Mutating a nanobody against ribosomal protein L7ae

The starting design was a nanobody that lay with its CDR3 across a helix and the adjoining strands of its target, 50S ribosomal protein L7ae from Eubacteriales. All structures and binding outcomes here were computed, not measured.

Target sequence: MLNKEKAASLLGLAMKAGQVVSGEFSAEKTIRSGKAHLVILSEDASENTRKKFTNMAVWYKVPVTEFLPKADLGRRIGKGERSVAAVTDKNLAEAIKKQLGIQTEA

Starting nanobody: QLQLVESGGGLVQAGGSMRLSCAASGSFSDYTDGWHRQAPGKQRELVAAISDDGTNYDDSVKGRFTISRDNTKNTVYLQMNSLKVEDTAVYYCARWVWLGGTLYAYWGQGTQVTVSS

Predicted structure:
């Protein structure tokens, strides 16, 4: 994890810009509509949640990464505990990926 | 590094059968394999996926296609039965792997399947 604090700050910025949805149902809808550019699962998400979003990433070709405990993920976006968030702006998603050391694959 | 190589494509008459193979290099745990296809002028779509937890299929191929894998050969298969002209596409295999908390996808080069009427 190259720069977790910058990635978390960028996530907060994305939320303030209206470019984050959170919660399993909202994230799922956003993925199905083609608007999700990065999915963040909390590090302590349940196995069922992890499997669900792995399958969705495979079906909808959306990057998924585990980042922050539930409490911290929620706090960074101004919410209570959250297991899942989706970033809806491509540029912000790429900036967060860069801070987490996630390479774009060809 | 992970490399994926598809084989088994070609020309087949409607109603016929064909089996695609995808040889993977490298060794991983906790991965999902899939077959995708891309017809001319269309977006690449997932057809079937397989993991340790089971298989999933697109509705358009259920009952006709079967995904399987042979872990001793590190090879993924797609058995395609009752083929239709609309199944004509380039078929790609892919492997999704969790590495360092991130899900990565690796793609093959594709193999052409042509179904003639």
């Amino acid at each position: 994890m190259l720069n977790k604090e910058k990635a978390a700050s960028l996530l907060g910025l994305a939320m303030k810009a209206g470019q984050v949805v959170s919660g399993e149902f909202s994230a799922e809808k956003t993925i199905r509509s083609g608007k999700a550019h990065l999915v963040i699962l909390s590090e302590d998400a349940s196995e069922n949640t992890r499997k669900k979003f792995t399958n969705m990433a495979v079906w909808y070709k959306v990057p998924v990464t585990e980042f922050l405990p539930k409490a911290d993920l929620g706090r960074r976006i101004g919410k209570g505990e959250r297991s899942v968030a989706a970033v809806t702006d491509k540029n912000l998603a790429e900036a967060i990926k860069k801070q987490l050391g996630i390479q774009t694959e060809a | 590094q992970l490399q994926l190589v598809e084989s088994g494509g070609g020309l087949v008459q409607a109603g016929g059968s064909m089996r695609l193979s995808c040889a993977a290099s490298g060794s991983f745990s906790d991965y999902t394999d899939g077959w995708h296809r891309q017809a001319p002028g269309k977006q690449r779509e997932l057809v079937a996926a397989i993991s340790d937890d089971g298989t999933n299929y697109d509705d358009s191929v259920k009952g006709r296609f079967t995904i399987s894998r042979d872990n001793t050969k590190n090879t993924v298969y797609l058995q395609m039965n009752s083929l239709k002209v609309e199944d004509t596409a380039v078929y790609y295999c892919a492997r999704w792997v969790w590495l360092g908390g991130t899900l990565y996808a690796y793609w093959g080069q594709g193999t052409q399947v042509t179904v003639s009427s």

Numbering is sequential along each chain, not an antibody scheme. In CDR3, W96 rested on target V58, W98 sat among target L41, R50, V64 and E66, and residues 101 to 103 hydrogen-bonded along the target strand from V64 to E66. Binder D30 and D53 formed salt bridges with target R50 and K51 respectively, and framework L46 lay against target V58 and W59. Each variant was made from the parent, meaning the best design up to that point.

The first variant, D58L+T102S, loosened the predicted hold on the target. Position 58 in CDR2 only grazed target W59 with either residue. T102 had hydrogen-bonded to target T65 and packed against T65 and I102, whereas serine kept no stable contact. The pose shifted, and the binder lost the D53 salt bridge and the backbone bond from L103 to target V64. That suggests T102S was responsible, although it was not tried alone.

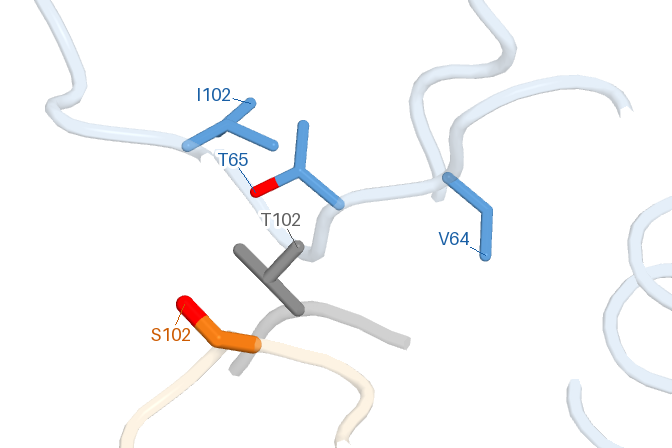
T102S, with the old side chain gray, the new one orange, and target V64, T65 and I102 blue. The close-ups each come from a single predicted structure, whose polar contacts are dashed; some don't hold up in repeat predictions, and the text doesn't count them.

D30N left the nanobody neither more nor less potent in predicted binding. The neutral amide gave up the CDR1 salt bridge to target R50, so that charge pair probably contributed little.

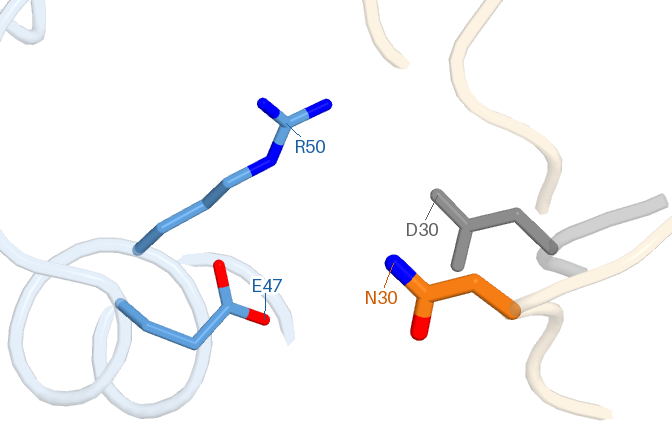
D30N beside target E47 and R50.

With W96F, predicted binding went down. Phenylalanine still lay on target V58, so the contacts alone do not explain the drop, though its smaller ring may cover that nonpolar patch of helix less fully.

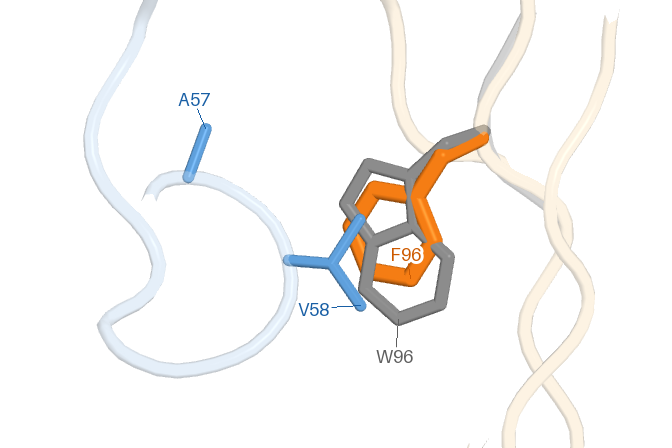
W96F with target A57 and V58.

Modelled binding deteriorated sharply after W98D. Tryptophan had spanned target L41, R50, V64 and E66 and hydrogen-bonded to T54, but with aspartate the nanobody could not be placed reliably. A short, charged side chain is presumably a poor substitute for a broad ring in this partly hydrophobic site.

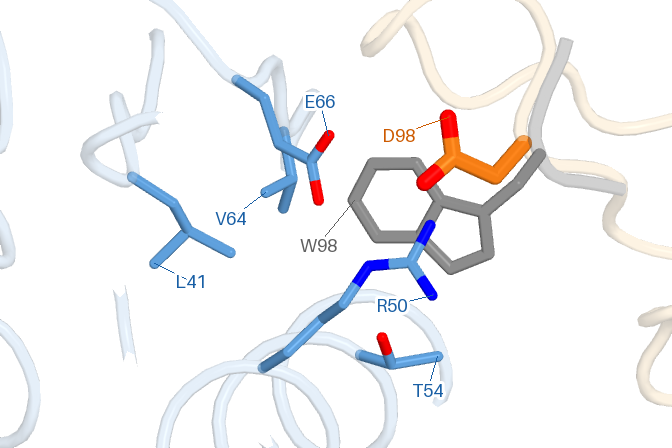
W98D laid onto the parent's pose, with target L41, R50, T54, V64 and E66.

For G54E+W96F, the computed hold was looser. In CDR2, E54 formed a salt bridge to target K51 where glycine had made no lasting contact, but binder D53 lost its own bridge to that lysine. F96 stayed on target V58. Trading one bridge for another apparently did not make up for the smaller ring.

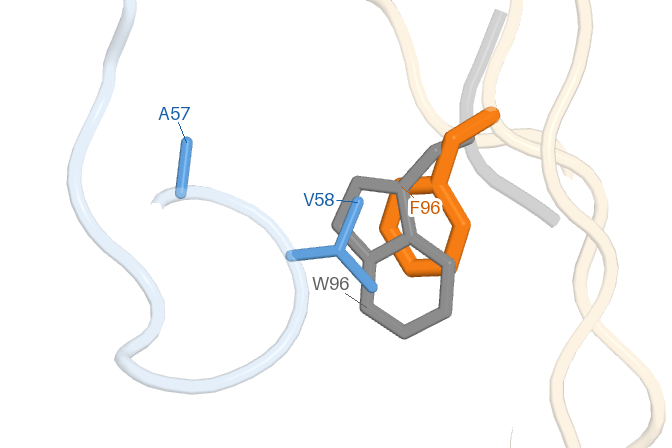
W96F from the double mutant, with target A57 and V58.

W98Y rendered the nanobody far less potent in predicted binding. Tyrosine is aromatic and can donate a hydrogen bond, yet no dependable pose emerged. The site between target L41, T54 and V64 seems to need the particular size and geometry of the indole.

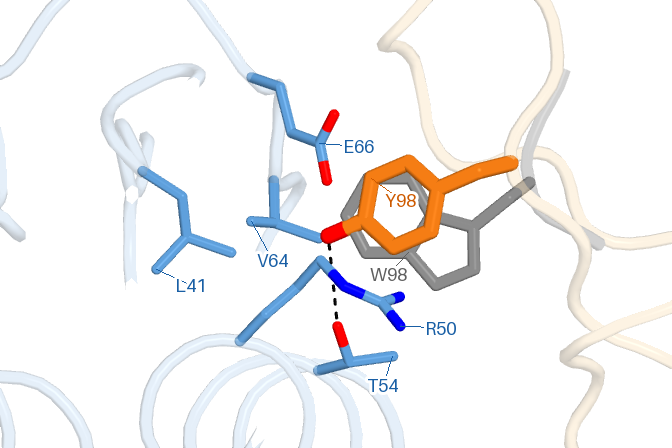
W98Y with target L41, R50, T54, V64 and E66.

Expected binding fell with T102L. Leucine kept the packing on target I102 but, having no hydroxyl, lost the hydrogen bond to T65. The pose shifted, again costing the D53 salt bridge and the L103 backbone bond. New contacts formed with target N55 and W59, but binder D30 came near the like-charged target E47. In this parent, threonine may have helped keep the loop aligned with the strand.

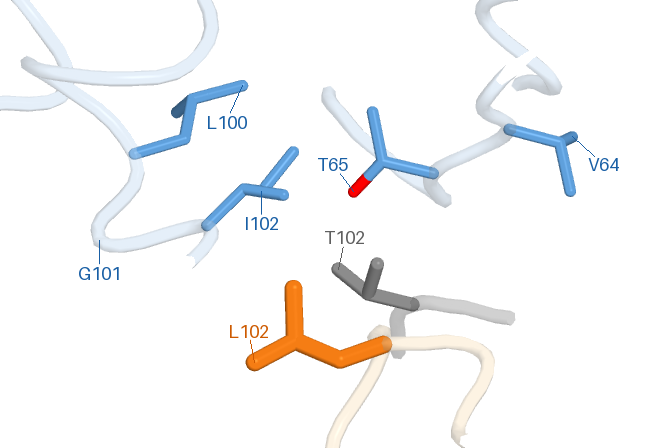
T102L near target V64, T65, L100, G101 and I102.

After W98D+G101H, predicted binding deteriorated badly. The parent had relied on W98 packing and G101 backbone bonds to target T65 and E66, while the variant had no trustworthy pose. W98D had done the same alone, so this says little about histidine.

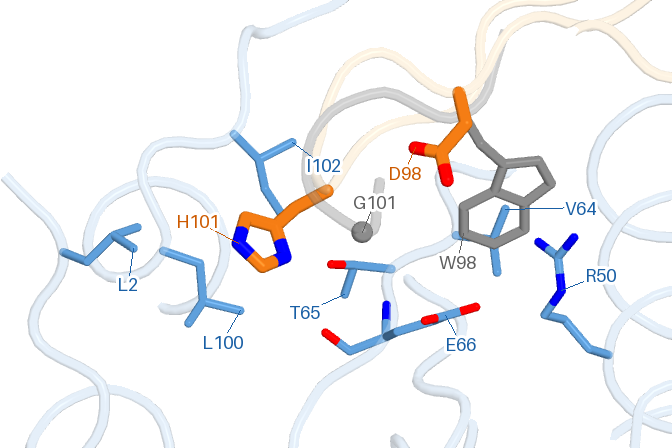
W98D+G101H with target residues including R50, V64, T65, E66 and L100.

D30E made the modelled hold neither tighter nor looser. The longer acid preserved the salt bridge to target R50. Together with D30N, this suggests a tolerant position. The starting design was still the parent.

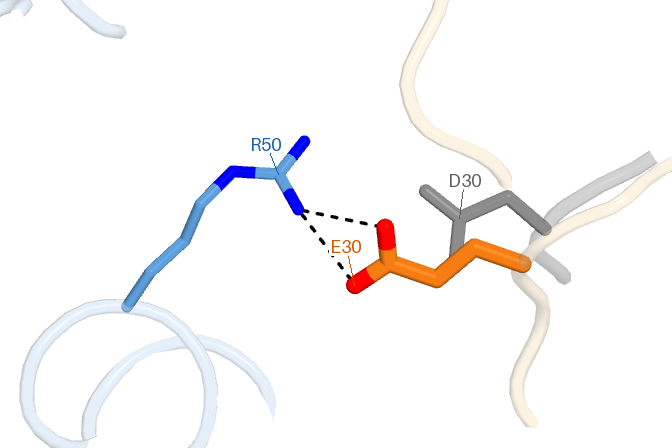
D30E with target R50.

G101I made the nanobody a stronger predicted binder and became the parent. Isoleucine kept glycine's backbone hydrogen bonds to target T65 and E66 and added packing against E66 and L100. Elsewhere, binder T32 and S51 gained hydrogen bonds to target N55, and A49 met target W59, while D53 lost its salt bridge and T102 let go of target T65. The likely benefit was extra nonpolar contact at a position already held by its backbone.

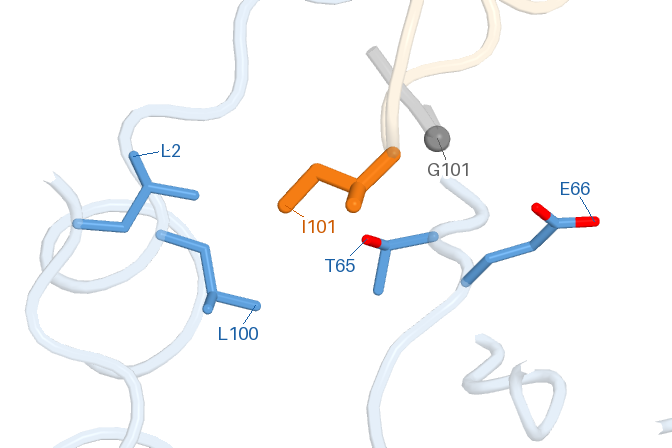
G101I with target L2, T65, E66 and L100.

With T102G+A105E, computed binding went up, and both CDR3 mutations were carried forward. T102 by now only brushed the target, as did the glycine replacing it. A105 had made backbone bonds to target T104 and A106, whereas glutamate had no steady partner. Binder I101 gained packing on target I102, although the hydrogen bonds to target N55 and a contact with Q103 disappeared. These contacts do not clearly explain the gain, and neither mutation can be credited alone. Threonine may have become dispensable once it no longer engaged target T65.

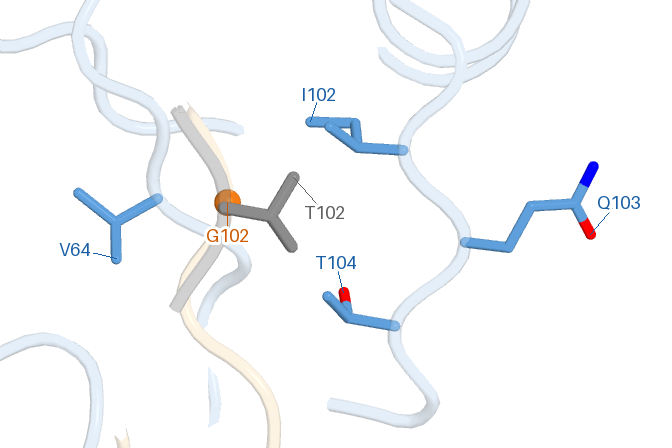
T102G with target V64, I102, Q103 and T104.

Predicted binding deteriorated greatly after W96R. Where tryptophan had covered target V58, arginine gave no convincing complex, plausibly because a flexible, charged side chain is a poor partner for valine.

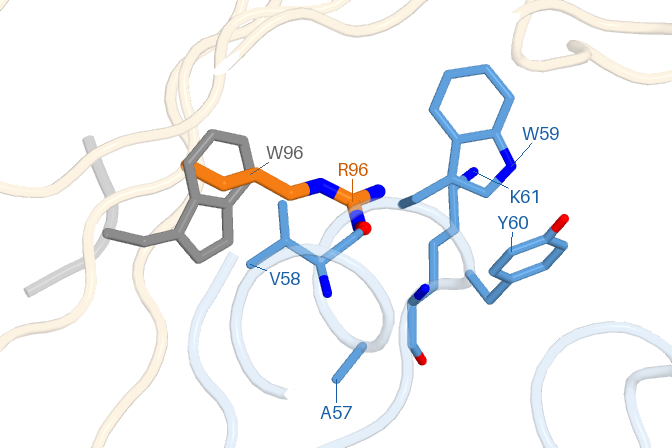
W96R beside target A57 through K61.

The CDR1 mutation T32R tightened the predicted hold and was kept in the parent. Threonine had only skimmed target N55 and V58, while arginine packed on T54 and hydrogen-bonded to N55. Binder S51 and D53 also gained hydrogen bonds to target N55, and W98 gained packing on target T54, although L46 slipped off target V58. Arginine probably suits this polar stretch of helix because its long stem can pack while its tip donates hydrogen bonds.

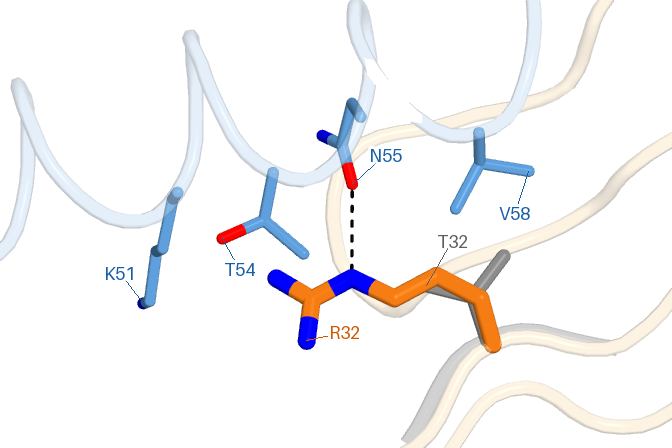
T32R with target K51, T54, N55 and V58.

N56R left predicted binding potency about where it was and was not kept. In CDR2, asparagine had rested on target W59, and arginine added packing and a hydrogen bond with Y60. Binder L46 regained target V58, but S51 lost its bond to target N55, so the gains and losses may have cancelled.

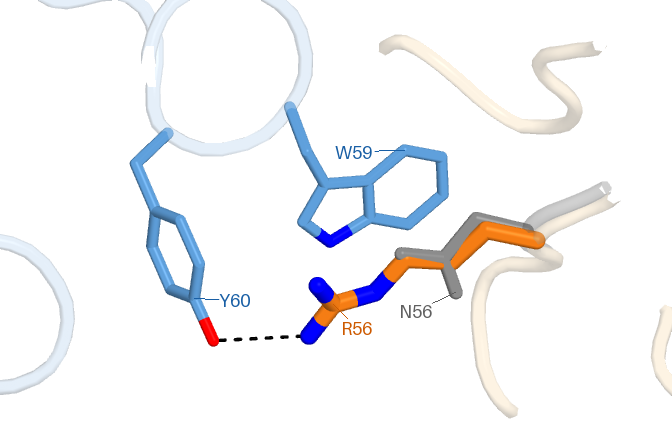
N56R with target W59 and Y60.

With G100H, modelled binding stayed put, and so did the parent. Both residues at this CDR3 position scarcely reached target E66, so the added ring seemingly had little to engage. Binder S51 again lost its bond to target N55 without an evident cost.

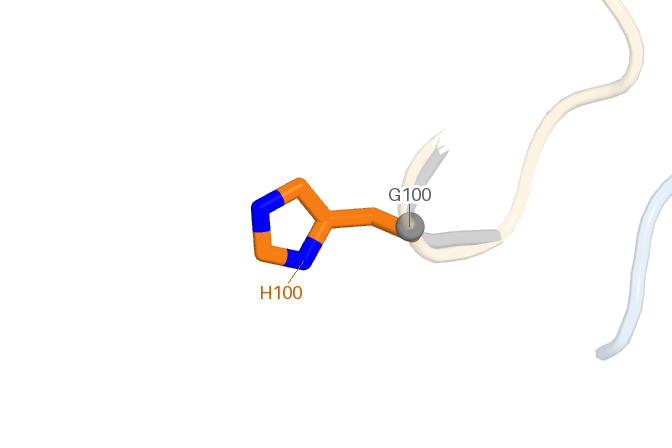
G100H, with no target residue close enough to draw.

Expected binding deteriorated after L103I. Leucine had touched both T54 on the target helix and V64 on the strand. Isoleucine reached only V64, and binder W98 lost its packing on target L41. Moving the branch closer to the backbone probably spoiled the fit, despite the similar size and hydrophobicity.

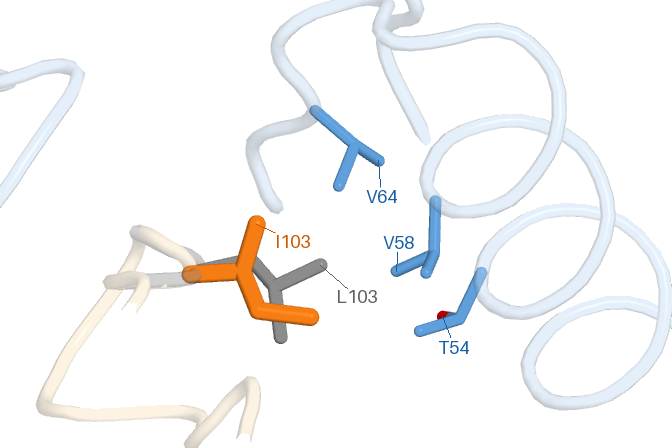
L103I with target T54, V58 and V64.

R32Y+W96F gave a looser computed hold. Tyrosine packed on target T54 and N55 but lacked arginine's hydrogen bond, F96 remained on target V58, and binder E105 came up against the target's own E105, a like charge. Since W96F alone had hurt an earlier parent, the effect of tyrosine is unresolved.

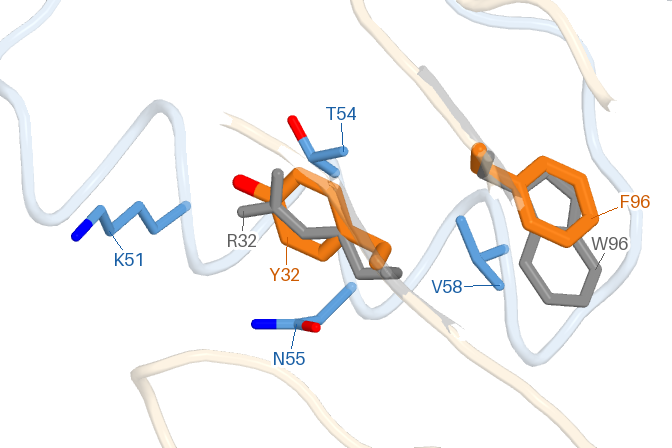
R32Y+W96F with target K51, T54, N55 and V58.

W96L rendered the nanobody a far weaker predicted binder. With tryptophan gone from target V58, no reliable pose remained. Hydrophobicity alone therefore seems insufficient here: phenylalanine was plainly worse than tryptophan, and both nonaromatic residues were far worse.

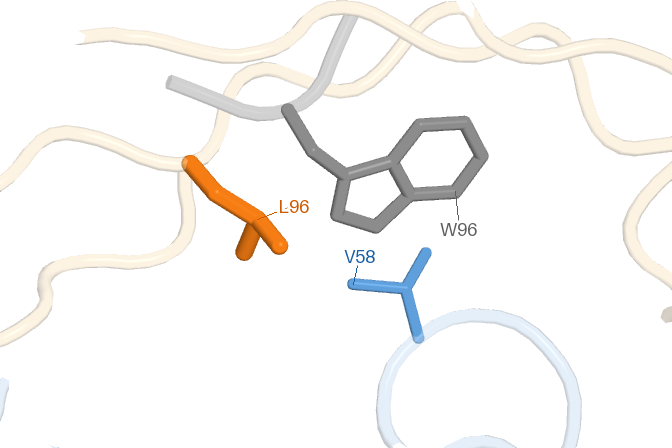
W96L with target V58.

The best design was T32R+G101I+T102G+A105E. It was predicted to bind far better than the start, and its interface was modelled with confidence.

Final sequence: QLQLVESGGGLVQAGGSMRLSCAASGSFSDYRDGWHRQAPGKQRELVAAISDDGTNYDDSVKGRFTISRDNTKNTVYLQMNSLKVEDTAVYYCARWVWLGIGLYEYWGQGTQVTVSS

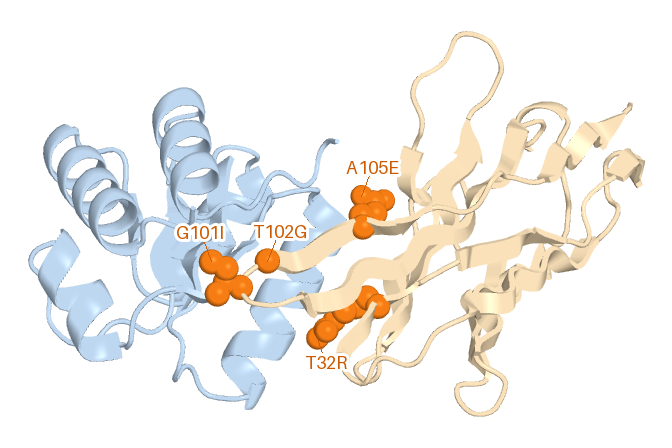
The final complex, with the target pale blue, the binder pale orange, and side chains that differ from the start as orange spheres.

Overall, the predictions favor an interface carried by CDR3, with tryptophan at 96 over target V58, tryptophan at 98 between the helix and strands, and leucine at 103 spanning target T54 and V64. They also favor isoleucine at 101, which keeps the backbone bonds to target T65 and E66 while reaching target L100 and I102, and arginine at 32, a long hydrogen-bond donor for target N55. Glycine at 102 and glutamate at 105 are supported only as a pair, with I101 already present.

They argue against shrinking or charging either tryptophan, moving the branch at 103, or replacing T102 while it still bonds to target T65. The mutations tried at binder positions 30, 56 and 100 made little predicted difference, even when they removed a salt bridge or added a hydrogen bond.